Scientist: The target is a DUF3768 domain-containing protein from Alphaproteobacteria: MTDQTIRIAQLNDLCRAGRDPTARIVITSTCLAALADGADRLAEIAAQAEVLAAVRHYSFRPEDGAERSRGEFTIRRQQVRFVIDYYDASLEWGSENPADPSVTTRVLTIMLPQDD

The starting antibody Fv, numbered sequentially along each chain, is: VH: QVQLVESGGGVVQPGRSLRLSCAASGFRFVIHALHWVRQAPGKGLEWVAVIEGVTLYTYSVDSVKGRFTISRDNSKNTLFLQMNSLRAEDTAVYYCAKAIGVLTSTGGMDVWGQGTTVTVSS VL: QSVLTQPPSVSAAPGQKVTISCSGSSSNIGSHGVSWYQQLPGTAPKLLIYDNNKRPSGIPDRFSGSKSGTSTTLGITGLQTGDEADYYCGTAEGSNSIWVFGGGTKLTVL

This is the structural model for those sequences.
């Protein structure tokens, strides 16, 4: 494991913990609809809060990889996947250096496995 | 290598329907907006519609509203254009294109397919 | 009529410079990044310039873009016969993710 990989994993942990103010955290509409089951706005707010908490507290497994950039778990009887991708500040191209937060914008996508 | 491949074009009579597909590969499909752009013979480019990835919101040019529906199936990495009530003026090459940015549909279009031809003729 | 106005044609000799203008309004060019596309005969469009003046990887620096107010310009230096193509400007319109293109400019290299 390289020092760069360790740094990337640390930055990814900050991202999923909600401590990266430049990150973009998104939940696909299909995932949110599946979790909210019933479709009123309060059910969606509760589902969103619960899935964000599950991502924040996710326990990584060896098969998830050393960068800690992806995970998969079950919540409310739904399988949910998250992935962190690394982009430039404009969200146009891949980051030049994912270990450098000054040139990287992280996108955390929370989705159903079939969305990926 | 990012790639888009259109299919489903053909010759149809006015008033009929046709469904175009665009198979995508080489990028995380779910977070990218995708466009349809058409070009009538001897004419310029005309934007037709866009669908966002995460939100699935769609927008289209007024001339196709109510007739064309853009959609996507993220599990198959495929974009669609359902074209109903076709008219002679819909005759064109139809391209799919990927938006440059993620989570936005207002950036330019960096990868284009080769196009598929739709001819609406009696 | 195209929302974005381009001259229908321009021409120049090999090795020379040409510019292609594109005029719009505050709700399109004035509010959003502009991109330029090259379409060689019989092919799909190809991105040349995005966000007014940026070049994607693989586009030579003899292609350049600029924007002032509601107008934008594509510049091509060191013209080659292979640059003979149609060129389109494009940008978003308003706040609703609607997109617009210019009418296109045919470049002839004489």
């Amino acid at each position: 494991m390289t020092d760069q990989t360790i740094r990337i994993a640390q930055l990814n942990d900050l991202c999923r913990a909600g401590r990266d103010p430049t990150a973009r955290i998104v939940i696909t509409s299909t995932c949110l609809a599946a979790l909210a089951d019933g479709a009123d706005r309060l059910a969606e707010i509760a589902a969103q809060a619960e899935v964000l908490a599950a991502v924040r507290h996710y326990s990584f497994r060896p098969e998830d990889g050393a960068e800690r950039s992806r995970g998969e778990f079950t919540i409310r009887r739904q399988q949910v996947r998250f992935v962190i991708d690394y982009y430039d500040a404009s969200l146009e191209w891949g980051s030049e250096n994912p270990a450098d937060p000054s040139v990287t914008t992280r996108v955390l996508t929370i989705m159903l496995p079939q969305d990926d | 290598q990012v790639q888009l491949v259109e299919s489903g074009g053909g010759v149809v009579q006015p008033g009929r329907s046709l469904r175009l597909s665009c198979a995508a590969s080489g990028f995380r499909f779910v977070i990218h907006a995708l466009h349809w752009v058409r070009q009538a013979p001897g004419k310029g480019l005309e934007w037709v519609a866009v669908i966002e990835g995460v939100t699935l919101y769609t927008y289209s040019v007024d001339s196709v509203k109510g007739r064309f529906t853009i959609s996507r199936d993220n599990s198959k990495n495929t974009l669609f254009l359902q074209m109903n009530s076709l008219r002679a003026e819909d005759t064109a090459v139809y391209y799919c294109a990927k938006a440059i940015g993620v989570l936005t549909s207002t950036g330019g279009m960096d990868v284009w397919g080769q196009g598929t031809t739709v001819t609406v003729s009696s | 009529q195209s929302v974005l106005t381009q001259p229908p044609s321009v021409s120049a000799a090999p090795g020379q410079k040409v510019t292609i203008s594109c005029s719009g309004s505050s709700s399109n060019i004035g509010s959003h990044g502009v991109s330029w596309y090259q379409q060689l005969p019989g092919t799909a469009p190809k991105l040349l310039i995005y966000d007014n003046n940026k070049r994607p990887s693989g586009i030579p620096d003899r292609f350049s873009g600029s924007k002032s107010g509601t107008s934008t310009t594509l510049g091509i230096t060191g013209l080659q016969t292979g640059d003979e193509a149609d060129y389109y400007c494009g940008t978003a319109e308003g706040s609703n993710s609607i997109w617009v293109f210019g009418g296109g400019t045919k470049l002839t290299v004489l």

Colleague: However plausible, the structures and binding effects here are all predicted rather than measured.

Scientist: What does heavy-chain Asp110 to Gly do, in CDR-H3?

Colleague: The aspartate only grazes target Trp93. The substitution is favored by the calculation and is carried forward. Glycine makes no lasting contact, but light-chain Tyr50 gains a hydrogen bond to target Glu92, while heavy-chain Leu103 loses touch with target Val107. The benefit may be indirect, through a resettled loop or less negative charge near Glu92.

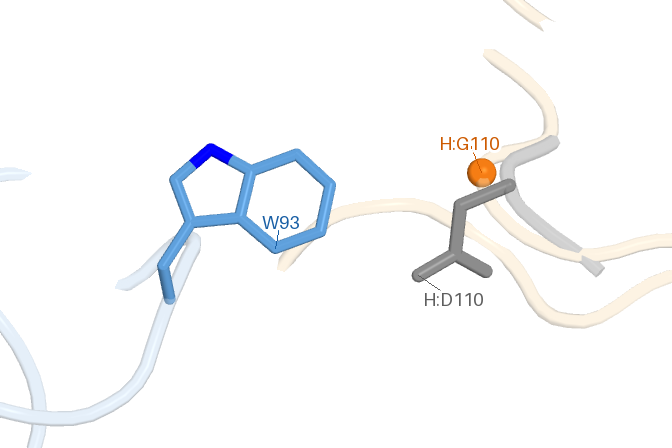
Heavy-chain Asp110 to Gly, with the old side chain in gray, the new residue in orange and target Trp93 in blue. Here and below, any dashes link polar atoms that lie close in one sampled model; the discussion ignores those that don't recur across predictions.

Scientist: And heavy-chain Arg28 to Asp, in CDR-H1?

Colleague: The arginine lies against target Val83 and Asp85 and forms salt bridges with Asp85 and Asp116. This variant comes out far behind the best design so far in the prediction. It cannot be placed reliably, so its contacts are unknown, but an acid facing two aspartates would probably be repelled.

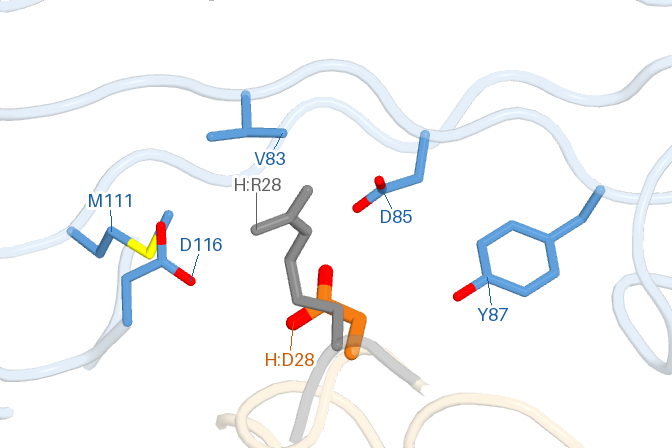
Heavy-chain Arg28 to Asp, overlaid on the earlier design's pose, near target Val83, Asp85 and Asp116.

Scientist: What about heavy-chain Val102 to Phe, in CDR-H3?

Colleague: The valine touches target Tyr87 and Leu91, with a backbone hydrogen bond to Leu91. Phenylalanine is expected to reduce affinity greatly. It keeps Leu91 and reaches target Arg24, Val26 and Val107, but gives up Tyr87 and the backbone bond. Heavy-chain Leu103 also loses Arg24, and light-chain Tyr50 its bond to target Glu92. The ring seems too bulky, intruding on its neighbor's space.

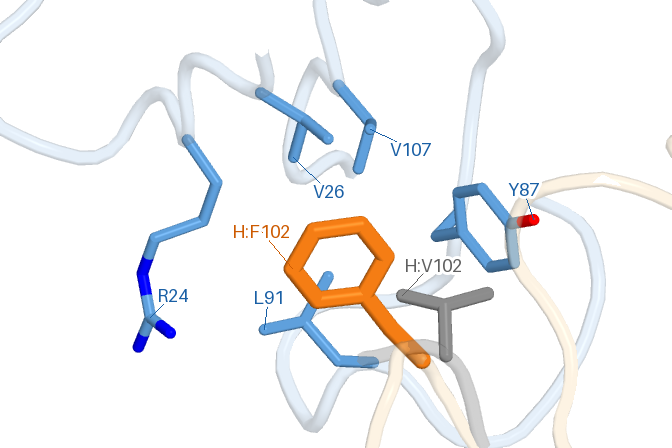
Heavy-chain Val102 to Phe among target Arg24, Val26, Tyr87, Leu91 and Val107.

Scientist: How does heavy-chain Val30 to Ile fare, in CDR-H1?

Colleague: This valine rests against target Asp115. With isoleucine, the modelled interaction gets much weaker. The new residue keeps Asp115 and adds target Thr28, so the contacts don't explain the drop.

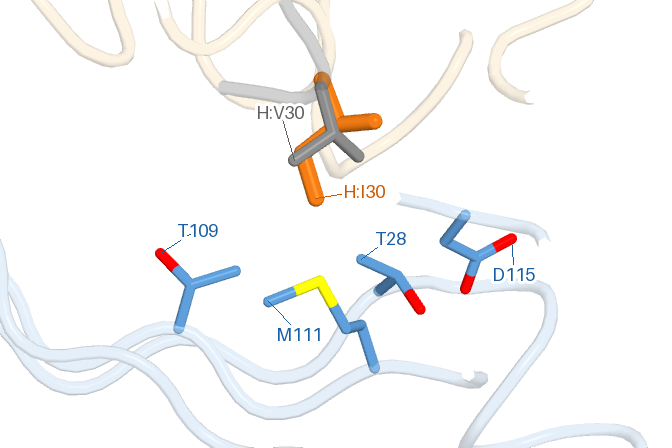
Heavy-chain Val30 to Ile beside target Thr28, Thr109, Met111 and Asp115.

Scientist: Suppose we change heavy-chain Arg28 to Gly?

Colleague: That replaces the side chain pairing with target Asp85 and Asp116. The variant is strongly disfavored by the calculation, and its placement is uncertain. Glycine adds no repelling charge, so losing the arginine's salt bridges and packing probably accounts for much of both results here.

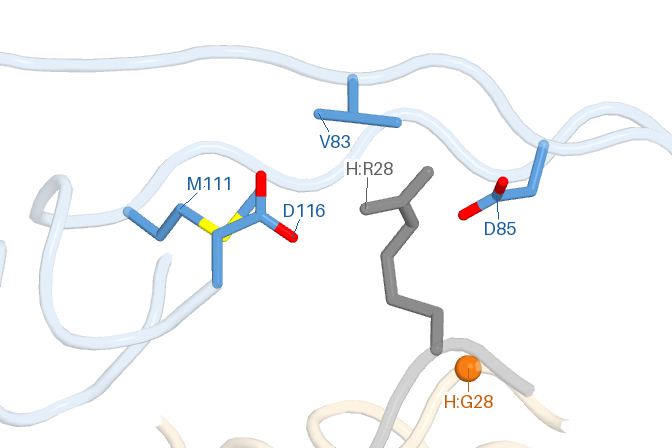
Heavy-chain Arg28 to Gly with target Val83, Asp85, Met111 and Asp116.

Scientist: In CDR-H2, what happens with heavy-chain Val54 to Thr?

Colleague: The valine contacts target Val26, and its backbone hydrogen-bonds to target Ser29. The prediction is about level, so valine stays. Threonine touches target Thr28 instead of Val26 and preserves the bonds to Ser29, suggesting that the backbone matters more than the choice between these similarly shaped side chains.

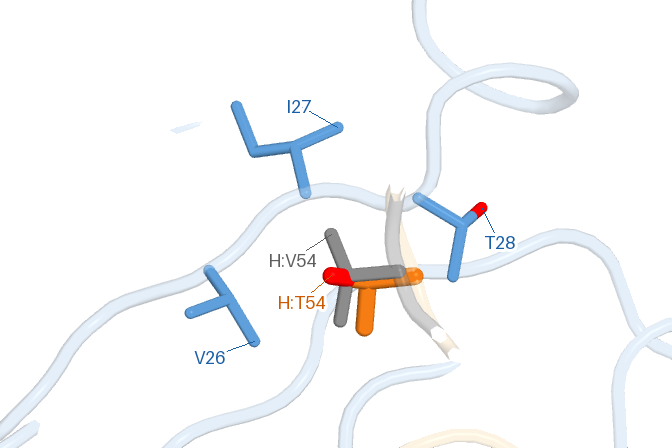
Heavy-chain Val54 to Thr alongside target Val26, Ile27 and Thr28.

Scientist: And heavy-chain Glu52 to Asn, in the same loop?

Colleague: The glutamate has no persistent contact with the target. Expected affinity is essentially unchanged, and the substitution isn't kept. Asparagine finds no partner either, which probably explains why removing the charge matters so little.

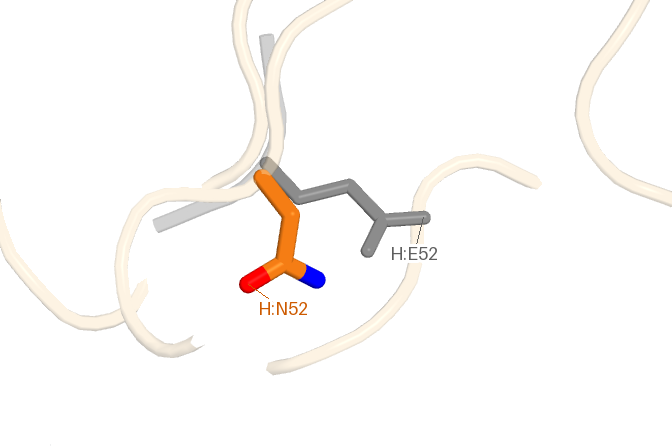
Heavy-chain Glu52 to Asn, with no target residue near enough to show.

Scientist: What does heavy-chain Val30 to Arg give?

Colleague: This is the valine beside target Asp115. The variant scores below the best design so far. The antibody adopts a different pose, with Arg30 against target Val83 and Asp85 and salt-bridged to Asp85 and Asp116. Those are heavy-chain Arg28's partners in the earlier pose, so the new arginine may be competing for a site already served.

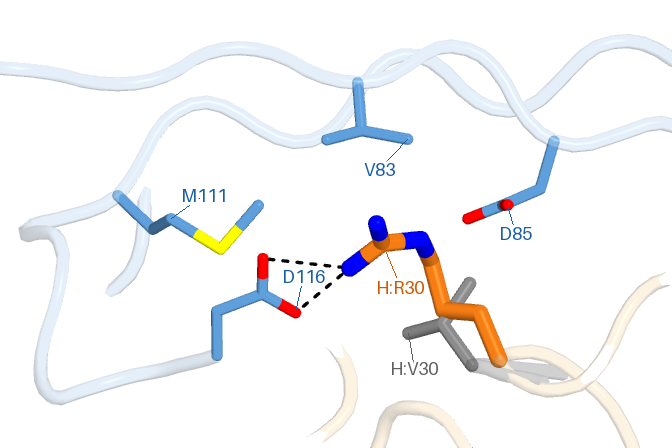
Heavy-chain Val30 to Arg, with the old binder overlaid on the new pose, near target Val83, Asp85 and Asp116.

Scientist: How about heavy-chain Leu103 to Ile, in CDR-H3?

Colleague: The leucine sits against target Arg24 and Val26. Isoleucine comes out behind in the prediction. It holds only Val26, perhaps because branching closer to the backbone leaves it the wrong shape to reach Arg24.

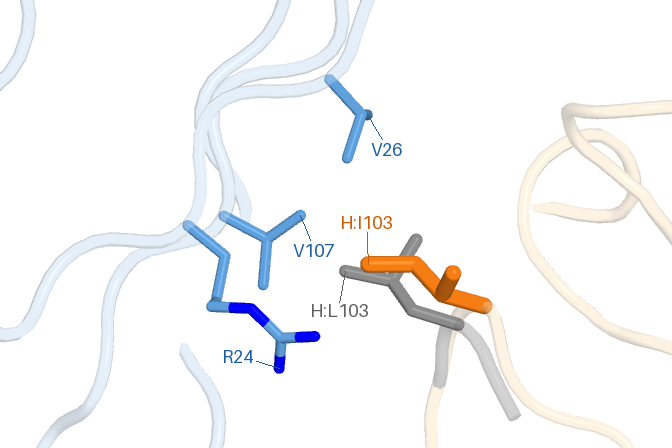
Heavy-chain Leu103 to Ile facing target Arg24, Val26 and Val107.

Scientist: And next door, heavy-chain Val102 to Thr?

Colleague: The valine's partners are target Tyr87 and Leu91. The modelled interaction gets weaker. Threonine retains Tyr87 and the backbone bond but no longer packs against Leu91, and a salt bridge between light-chain Lys54 and target Glu92 disappears. A hydroxyl likely suits this hydrophobic spot less well than a methyl.

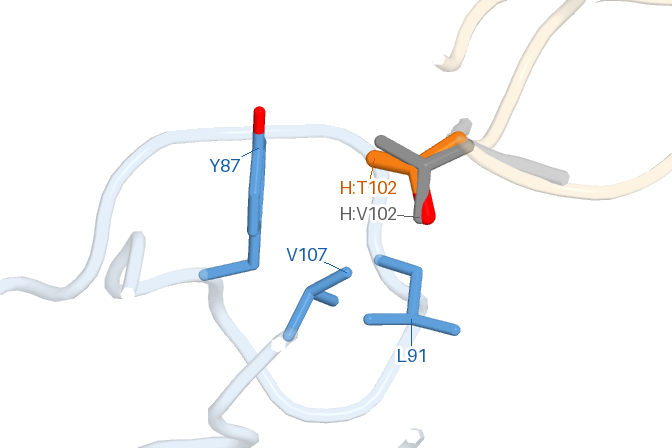
Heavy-chain Val102 to Thr near target Tyr87, Leu91 and Val107.

Scientist: What comes of heavy-chain Gly107 to Lys, also in CDR-H3?

Colleague: The glycine makes no stable target contact. Lysine is expected to enhance affinity, and joins heavy-chain Gly110 in the best design so far. It lies against target Glu92, forms a salt bridge with it and hydrogen-bonds to the backbone of target Ser90. Heavy-chain Ile100 also gains contact with target Trp93. A long, positive side chain plausibly complements this loop's acid and backbone oxygens.

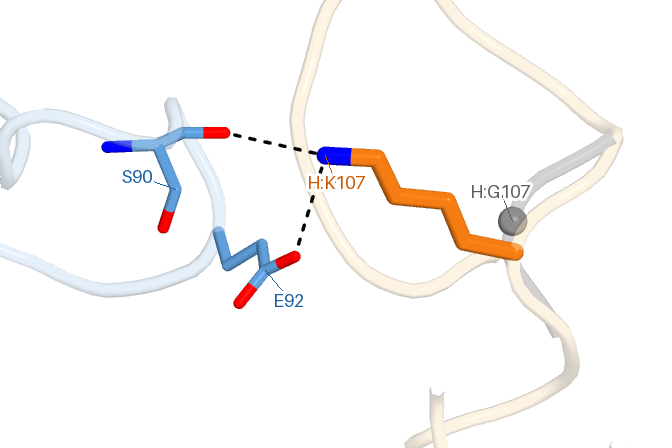
Heavy-chain Gly107 to Lys with target Ser90 and Glu92.

Scientist: What about heavy-chain Val102 to Pro?

Colleague: The valine still touches target Tyr87 and Leu91, with its backbone bonded to Leu91. Proline comes out far ahead in the prediction and is carried forward. It keeps both packing contacts, though the backbone bond goes, consistent with proline's lack of an amide hydrogen. Meanwhile, heavy-chain Gly101 gains a backbone bond with target Glu92, heavy-chain His32 meets Tyr87, and heavy-chain Leu103 regains target Val107. The compact, nonpolar ring may hold the loop in a better-fitting shape, without phenylalanine's bulk or threonine's polarity.

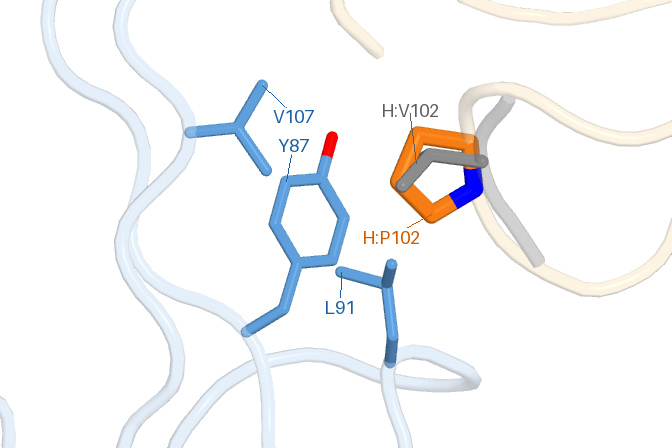
Heavy-chain Val102 to Pro beside target Tyr87, Leu91 and Val107.

Scientist: And heavy-chain Gly101 to Asp?

Colleague: The glycine makes that backbone bond with target Glu92. This variant scores far below the best design so far. Aspartate touches target Leu91, but the bond is lost. Heavy-chain Ile100 also leaves target Trp93, and heavy-chain Ser75, in the framework, loses its packing and backbone bond with target Gln114. The loop may need glycine's backbone freedom, and an acid near Glu92 could add repulsion.

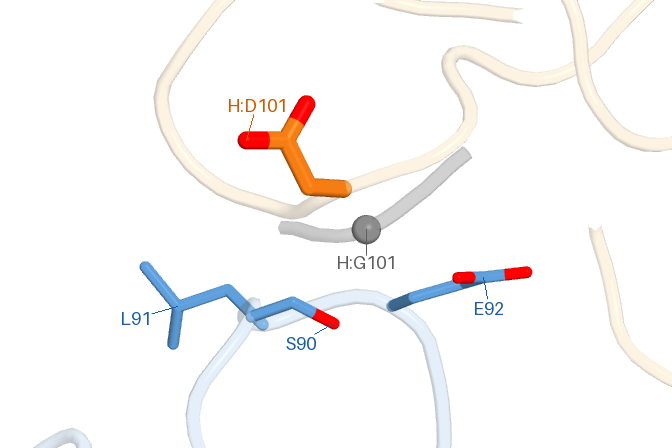
Heavy-chain Gly101 to Asp near target Ser90, Leu91 and Glu92.

Scientist: How does heavy-chain Val30 to Leu do?

Colleague: The valine's contact remains target Asp115. Leucine is disfavored by the calculation, although it keeps Asp115 and adds target Met111 and Asp116. The contacts alone don't explain that, but isoleucine, arginine and leucine are all larger than valine, so space may be limited.

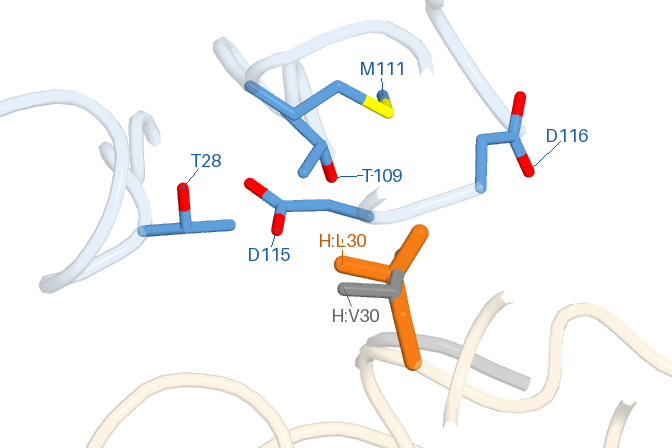
Heavy-chain Val30 to Leu among target Thr28, Thr109, Met111, Asp115 and Asp116.

Scientist: Which design is best overall?

Colleague: The one combining heavy-chain Asp110 to Gly, Gly107 to Lys and Val102 to Pro, which comes out far ahead of the start in the prediction and has a confidently modelled interface: VH: QVQLVESGGGVVQPGRSLRLSCAASGFRFVIHALHWVRQAPGKGLEWVAVIEGVTLYTYSVDSVKGRFTISRDNSKNTLFLQMNSLRAEDTAVYYCAKAIGPLTSTKGMGVWGQGTTVTVSS VL: QSVLTQPPSVSAAPGQKVTISCSGSSSNIGSHGVSWYQQLPGTAPKLLIYDNNKRPSGIPDRFSGSKSGTSTTLGITGLQTGDEADYYCGTAEGSNSIWVFGGGTKLTVL

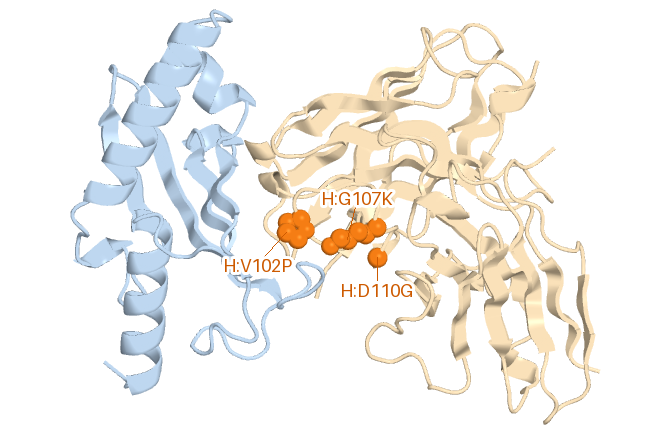
The final complex, with the target in pale blue, the binder in pale orange and the side chains that differ from the start as orange spheres.

Scientist: So what does this target want from a binder?

Colleague: The predictions favor positive charge in two places. Heavy-chain Arg28 pairs with target Asp85 and Asp116. Heavy-chain Lys107 meets the target loop carrying Glu92, although in the final design it bonds to the backbone of target Ser90 and Leu91, while light-chain Lys54 supplies the salt bridge. Heavy-chain Ile100 and light-chain Tyr50 cover target Glu92 and Trp93.

They also favor a closely fitted CDR-H3: heavy-chain Gly101 for backbone pairing, a compact nonpolar residue at 102, preferably proline, against target Tyr87 and Leu91, and leucine at 103 across target Arg24, Val26 and Val107. Glycine is preferred to aspartate at heavy-chain 110, while heavy-chain 52 and 54 tolerate the conservative substitutions tried.

On the heavy chain, the predictions argue against removing Arg28, enlarging Val30, putting aspartate at 101, making 102 bulky or polar, or using isoleucine at 103. Touching more of the target does not by itself mean stronger predicted binding.